A histidine stands in the loop between the last helix and the last strand of the target, a bacterial DUF5615 domain-containing protein. That helix, loop and strand form most of the site for the nanobody reviewed here. Nothing below has been measured: every structure and every effect is a prediction.

Target sequence: MRVLFDQGTPAPLRHALIGHSVETAFELGWGTLQNGALIAAAEAEGFEVFVTTDKNLKYQQNLAGRRLAVVVLSTTSWPRIRAVTAKVLEAVESAHPGSFIEVSVE

Starting nanobody: QVQLVESGGGSVQAGGSLRLSCAASGYTDKRIHIGWFRQAPGKEREGVAALNVGLGIKYYADSVKGRFTVSLDNAKNTVYLQMNSLKPEDTALYYCAAGIPSGREYFVVEKYPYWGQGTQVTVSA

Computed backbone of the complex, before any changes:
């Protein structure tokens, strides 16, 4: 699947998403886009999954009817996320159009 | 033998909150998912929220994201569904279910062989 990371998602996580194409907002020149604009750009470019650390996204953006699947990580901490990269991969592979999935990271 | 017992249903006014409990026991497979499903009169049973217990991955239907939260209390072997900002359209019989759905099948009813008896949630305008 084509996966987009927002700026809060640690870039090294991409190496755990074997079999998926990962791009970051920074790499695409989208580093200044706010969540609504970022999600719209991702859908227009054919991204399938949006990985974010913004736990408040469910309140701030209307995701109803969007095809972009969302995977939310509960922390920005790479050391904590690194310990559970298999969980993140499973969440991404579980995604389908319109999915909203949260990965609890301790 | 997997056993599931729901509780916490009831009546509430729109905007209110309820917490459903699912006491789940008898499973040993770390791939077990506990799913919450609901069925309103005249409608098909639909997935609401689910938890991959071993991995801590939580799935939400579009209609309930931001309002409902699924969680696990390991000490009590109990999965909760916290329902906030309830609407009349949330009125349904709510079921707790257990199974091992693969990948994208986390809301596929046929992938859950074990079901509780259901608990009624009624939301009045």

Numbering is sequential along each chain, not by an antibody scheme. The binder's CDR2 and the adjoining framework run along the target's strand, with backbone hydrogen bonds from G56, K58 and Y60 to target S104, E102 and F100. CDR3 meets the end of the helix and the loop holding that histidine, H96. All changes are in the binder, and each mutant is built on and compared with the template, the best design so far.

## Mutant 1: R104L

R104L is predicted to destabilize the complex severely. The arginine lies against target S94, A95 and H96 and hydrogen-bonds to the A95 backbone. With leucine, the model finds no reliable placement for the nanobody. A shorter, nonpolar side chain cannot make that bond and probably suits this polar loop poorly.

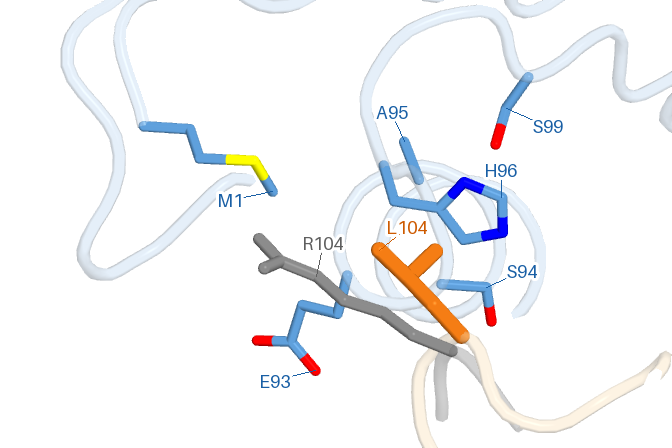
R104L overlaid on the template's pose near target S94, A95 and H96, with the old side chain gray, the new one orange and target residues blue. Dashes in these pictures mark polar contacts in a single prediction; the text counts only contacts that most of the models share.

## Mutant 2: N52E and Y106W

Predicted binding by the N52E, Y106W mutant trails the template's by far. Binder N52 has no lasting contact with the target, whereas Y106 rests on target S94 and H96 and hydrogen-bonds to H96 and S99. Tryptophan is bulkier and lacks the hydroxyl, which may explain the uncertain docking, though the added charge at 52 could contribute.

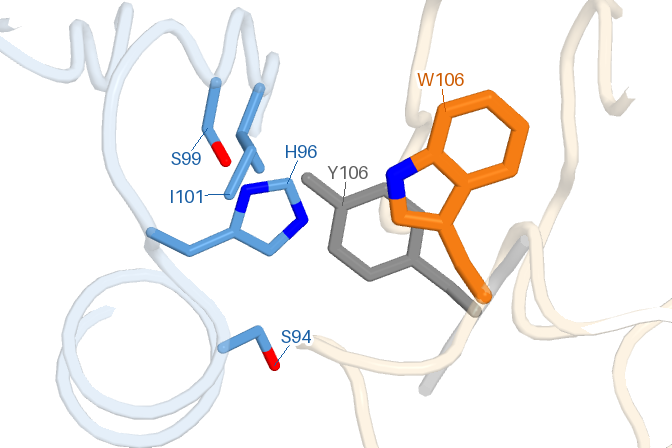
Y106W overlaid on the template's pose, with target S94, H96, S99 and I101.

## Mutant 3: G56V and Y106R

Following G56V and Y106R, the modelled complex is far less stable. No dependable binding geometry emerges. Valine adds a branched side chain where the backbone pairs with target S104, and arginine puts a flexible cation in place of the ring against target H96. Either could be responsible.

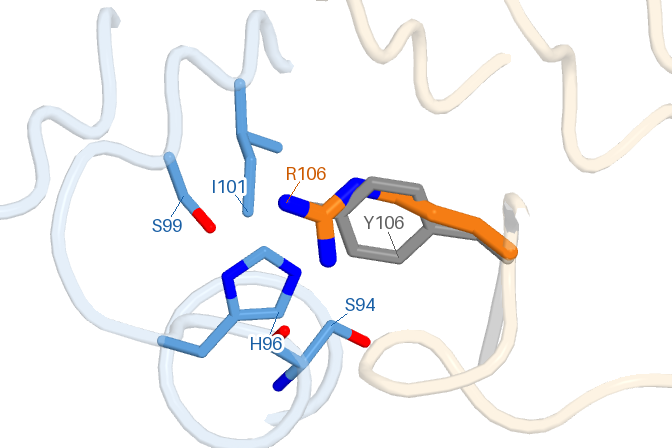
Y106R overlaid on the template's pose, with target S94, H96, S99 and I101.

## Mutant 4: Y59S

Y59S sharply destabilizes the predicted complex. The tyrosine covers target I101, a hydrophobic side chain on the strand. Serine is probably too small and polar to do the same, and the nanobody's position becomes uncertain.

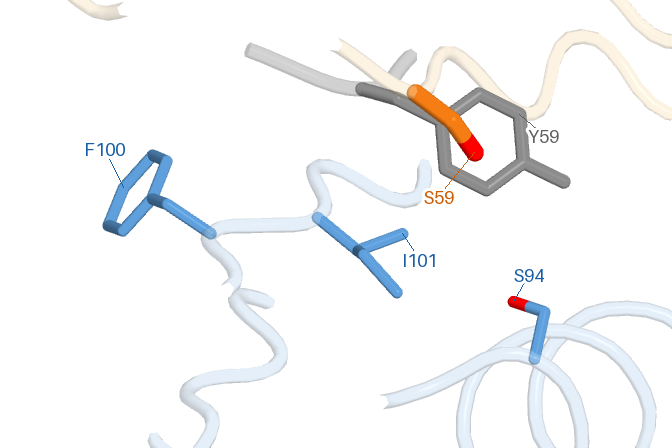
Y59S, with target S94, F100 and I101.

## Mutant 5: Y106T

The Y106T mutant is expected to bind much more weakly than the template. It has no well-defined pose. Threonine keeps a hydroxyl but holds it close to the backbone, so tyrosine's reach to target H96 and S99, along with its flat ring, appears to matter.

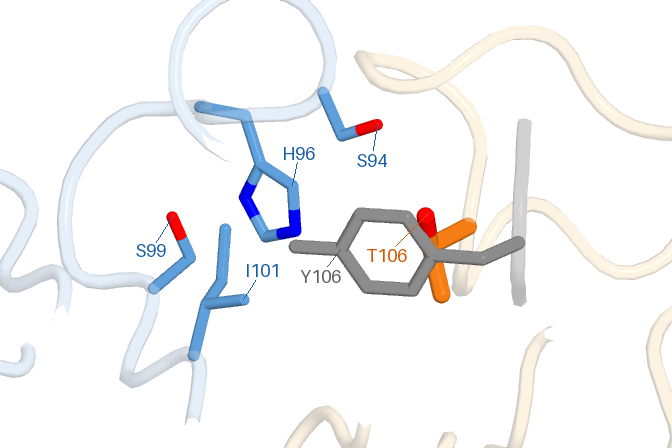
Y106T, with target S94, H96, S99 and I101.

## Mutant 6: G56S, K58M and G103A

With G56S, K58M and G103A, the complex is predicted to be more stable. All three positions keep their backbone hydrogen bonds. Methionine adds side-chain packing on target E102 and alanine on target S94, while binder R104 stops packing against target A95. The extra packing may help, but this mutant cannot apportion the credit. It becomes the template.

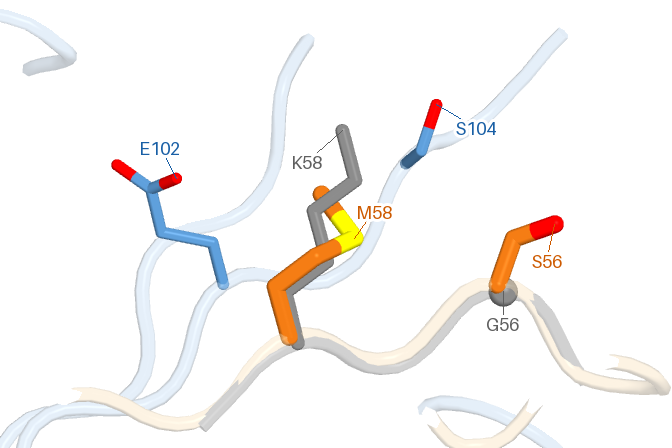
K58M and G56S, with target E102 and S104.

## Mutant 7: Y106S

The computed effect of Y106S is a large loss of stability. The model again cannot place the nanobody with assurance. Like threonine, serine is presumably too short to cover target S94 and H96 and bond to S99, and the improved template does not compensate.

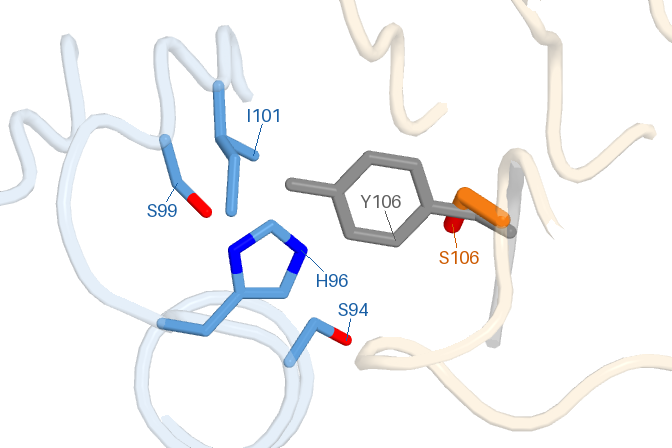
Y106S overlaid on the template's pose, with target S94, H96, S99 and I101.

## Mutant 8: Y59S and A103T

The Y59S, A103T mutant falls far behind the template in predicted binding. Its docking is unresolved. Y59S removes the ring over target I101 and was damaging alone, so little can be learned about threonine beside target S94.

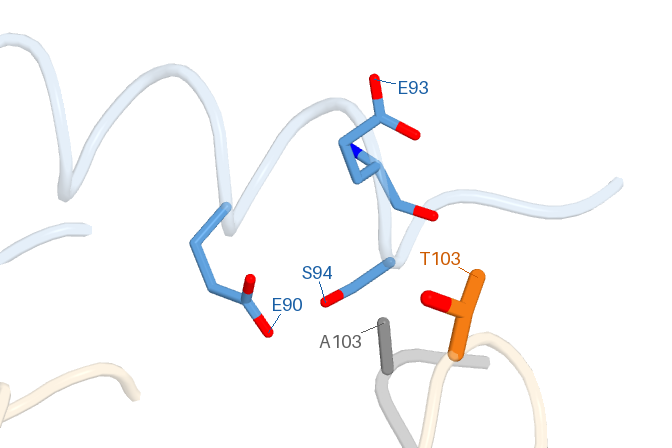
A103T overlaid on the template's pose, with target E90, E93 and S94.

## Mutant 9: S56D and I57E

After S56D and I57E, the computed complex is much less stable. No convincing pose remains. Binder I57 sits against target E90 and A91, so glutamate there trades hydrophobic packing for likely repulsion from E90. Aspartate adds another negative charge near target S104, and this mutant does not separate the two effects.

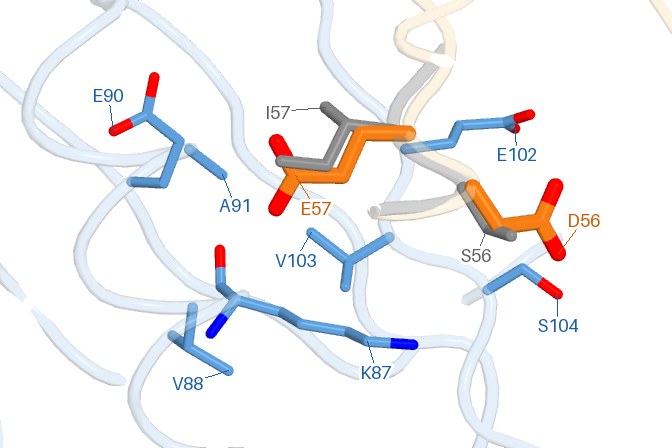
I57E and S56D overlaid on the template's pose, with target residues including E90, A91 and S104.

## Mutant 10: S56L and P113A

S56L with P113A leaves predicted stability about unchanged. Leucine keeps the backbone bond to target S104 and adds no contact, while neither proline nor alanine at 113 steadily touches the target. Position 56 seems to have room for a larger side chain. The template stays as it is.

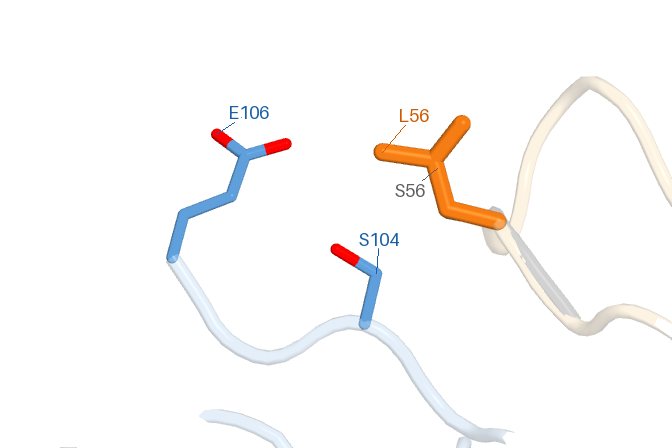
S56L, with target S104 and E106.

## Mutant 11: S56L and R104Y

Modelled binding by the S56L, R104Y mutant is far below the template's. Leucine keeps its backbone bond and now packs on target S104. Residue 104 still touches target H96 and gains a backbone bond to it, but loses arginine's contacts with target S94 and A95. The hydrogen bonds from binder Y106 to target H96 and from binder D62 to target G65 also disappear. Since S56L was tolerated in mutant 10, R104Y is the likelier cause.

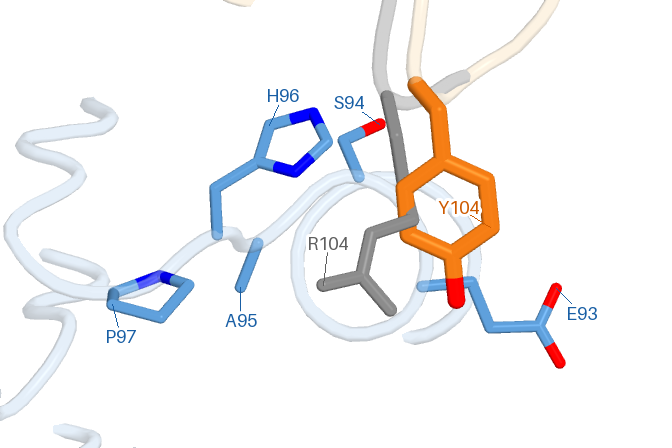
R104Y, with target E93, S94, A95, H96 and P97.

## Mutant 12: R104F and Y106L

Together, R104F and Y106L are predicted to destabilize the complex greatly. The nanobody has no settled position. Neither new side chain can hydrogen-bond, so the bonds to target A95, H96 and S99 cannot be kept, and hydrophobic bulk is apparently no substitute.

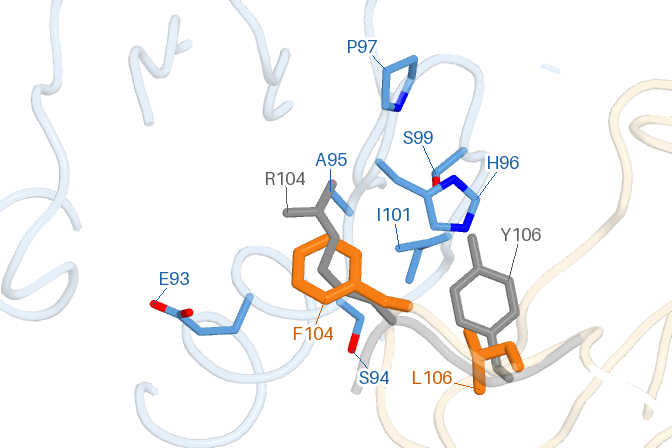
R104F and Y106L overlaid on the template's pose, with target residues including S94, A95, H96 and S99.

## Mutant 13: L55P, S56N and Y106D

The L55P, S56N, Y106D mutant is expected to bind far less well than the template. No trustworthy pose is found. Proline replaces the leucine lying on target K87 and E90 and constrains the backbone next to the strand pairing at 56. Aspartate removes the ring from target H96, which by the earlier results at 106 could be enough by itself.

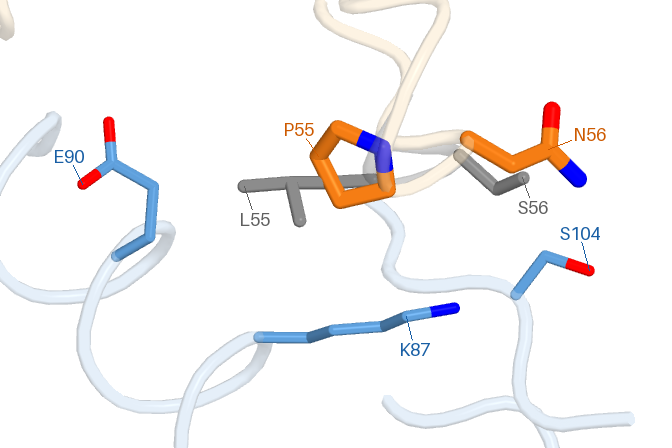
L55P and S56N overlaid on the template's pose, with target K87, E90 and S104.

## Mutant 14: L55I, I57V and Y106R

Following L55I, I57V and Y106R, predicted stability drops steeply. The docking is again uncertain. The first two changes mildly reshape the side chains against target K87, E90 and A91. Suspicion falls mainly on Y106R, which is shared with mutant 3 and gives up tyrosine's fit against the target's loop.

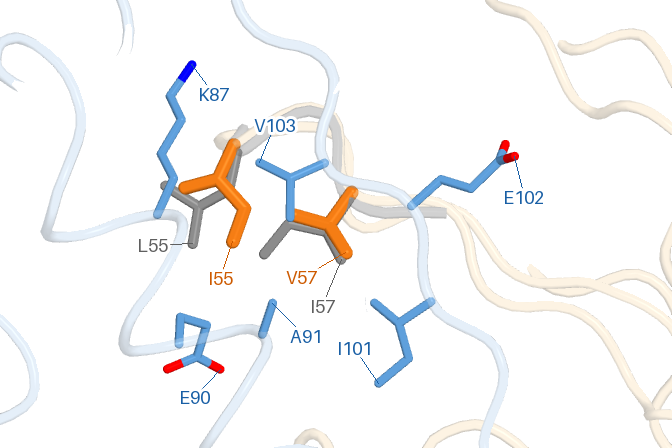
I57V and L55I overlaid on the template's pose, with target residues including K87, E90 and A91.

## Mutant 15: A103G

A103G stabilizes the modelled complex. Glycine keeps the backbone bond to target S94 but loses alanine's packing there. Elsewhere, binder D62 swaps its hydrogen bond to target G65 for a salt bridge with target R66, binder K65 comes near that same positive charge, and binder Y60 stops packing on target F100. These mixed shifts do not clearly explain the gain.

This mutant becomes the template. It differs from the start only by G56S and K58M, so that pair carries the improvement seen in mutant 6.

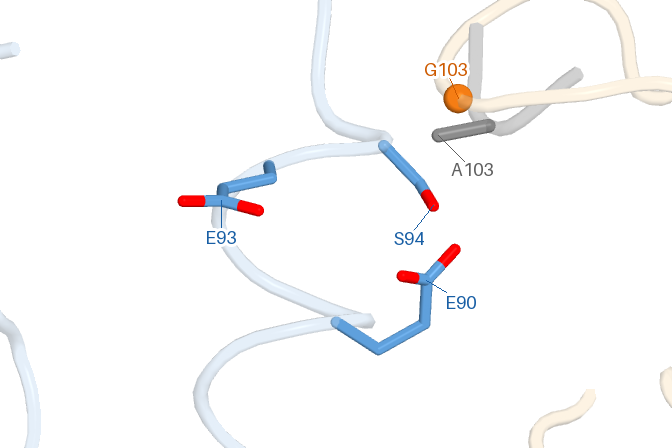
A103G, with target E90, E93 and S94.

## Mutant 16: Y59A

Predicted binding by the Y59A mutant lags far behind the template's. As with serine, the model cannot settle on a pose. Alanine is nonpolar, so the shared problem is probably the loss of a large side chain over target I101.

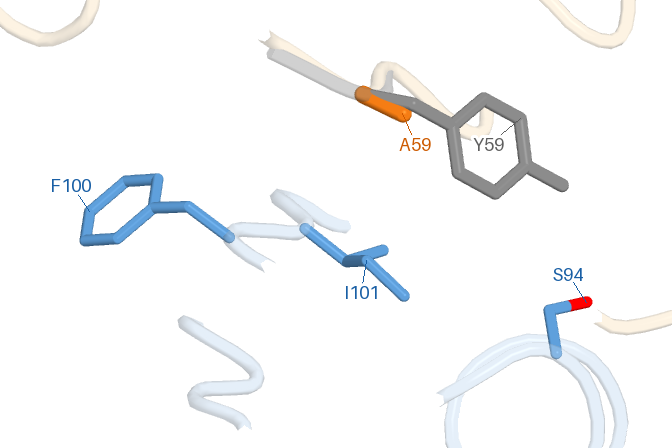
Y59A overlaid on the template's pose, with target S94, F100 and I101.

## Mutant 17: S56D and G103K

With S56D and G103K, the computed complex is more stable. Aspartate keeps the backbone pairing with target S104 and adds a hydrogen bond and packing there. Lysine keeps the backbone bond to target S94, lies along E90, E93 and S94, and forms salt bridges with both glutamates, a natural match for this acidic helix face.

In the framework, Y60 regains its packing on target F100, while D62 and K65 leave target R66 and bond to the backbone of target G65 and L63. Both changes may contribute, and both enter the template. Aspartate's presence here also points to I57E as the main problem in mutant 9.

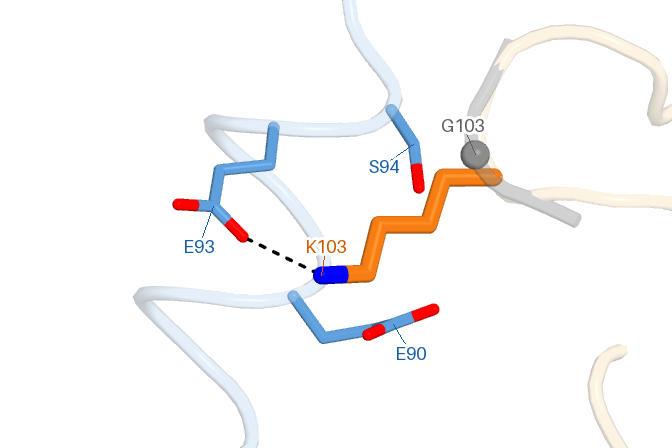
G103K, with target E90, E93 and S94.

## Mutant 18: K103R and Y106T

K103R with Y106T is predicted to destabilize the complex heavily. Arginine keeps the salt bridges to target E90 and E93 but loses the packing and backbone bond at S94. Threonine makes no steady contact, leaving tyrosine's interactions with target S94, H96 and S99 unreplaced, and new packing of binder K65 on target L63 does not compensate. Y106T was harmful alone, so the merit of arginine at 103 remains open.

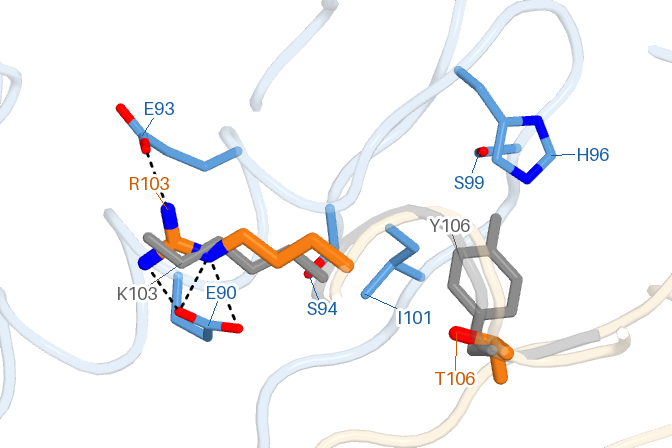
K103R and Y106T, with target E90, E93, S94, H96, S99 and I101.

## What the target wants

The best design is mutant 17, which carries G56D, K58M and G103K relative to the start. It is predicted to bind far better, with a confidently modelled interface.

Final nanobody: QVQLVESGGGSVQAGGSLRLSCAASGYTDKRIHIGWFRQAPGKEREGVAALNVGLDIMYYADSVKGRFTVSLDNAKNTVYLQMNSLKPEDTALYYCAAGIPSKREYFVVEKYPYWGQGTQVTVSA

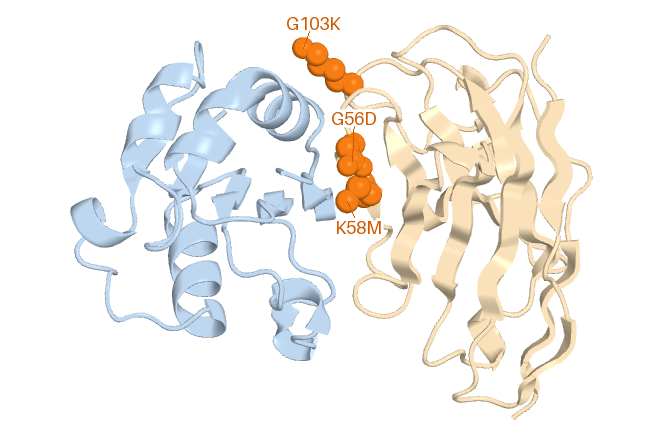
The whole final complex, with the target pale blue, the binder pale orange and side chains that differ from the start as orange spheres.

The predictions favor keeping the backbone pairing of binder 56, 58 and 60 with target S104, E102 and F100. Position 56 accepts varied side chains, with aspartate adding a bond to S104, and methionine at 58 adds packing on E102. Against the helix, they favor hydrophobic residues at binder 55 and 57 and a lysine at 103 that reaches target E90 and E93, although none of these is tested alone.

The firmest predicted preferences are for binder Y59 over target I101, and binder R104 and Y106 around target S94 and H96, with the Y106 hydroxyl reaching S99. Every mutant that replaces one of these fares far worse. The models argue against small residues at 59 or 106, hydrophobic or aromatic replacements at 104, and probably a negative charge at 57, next to target E90.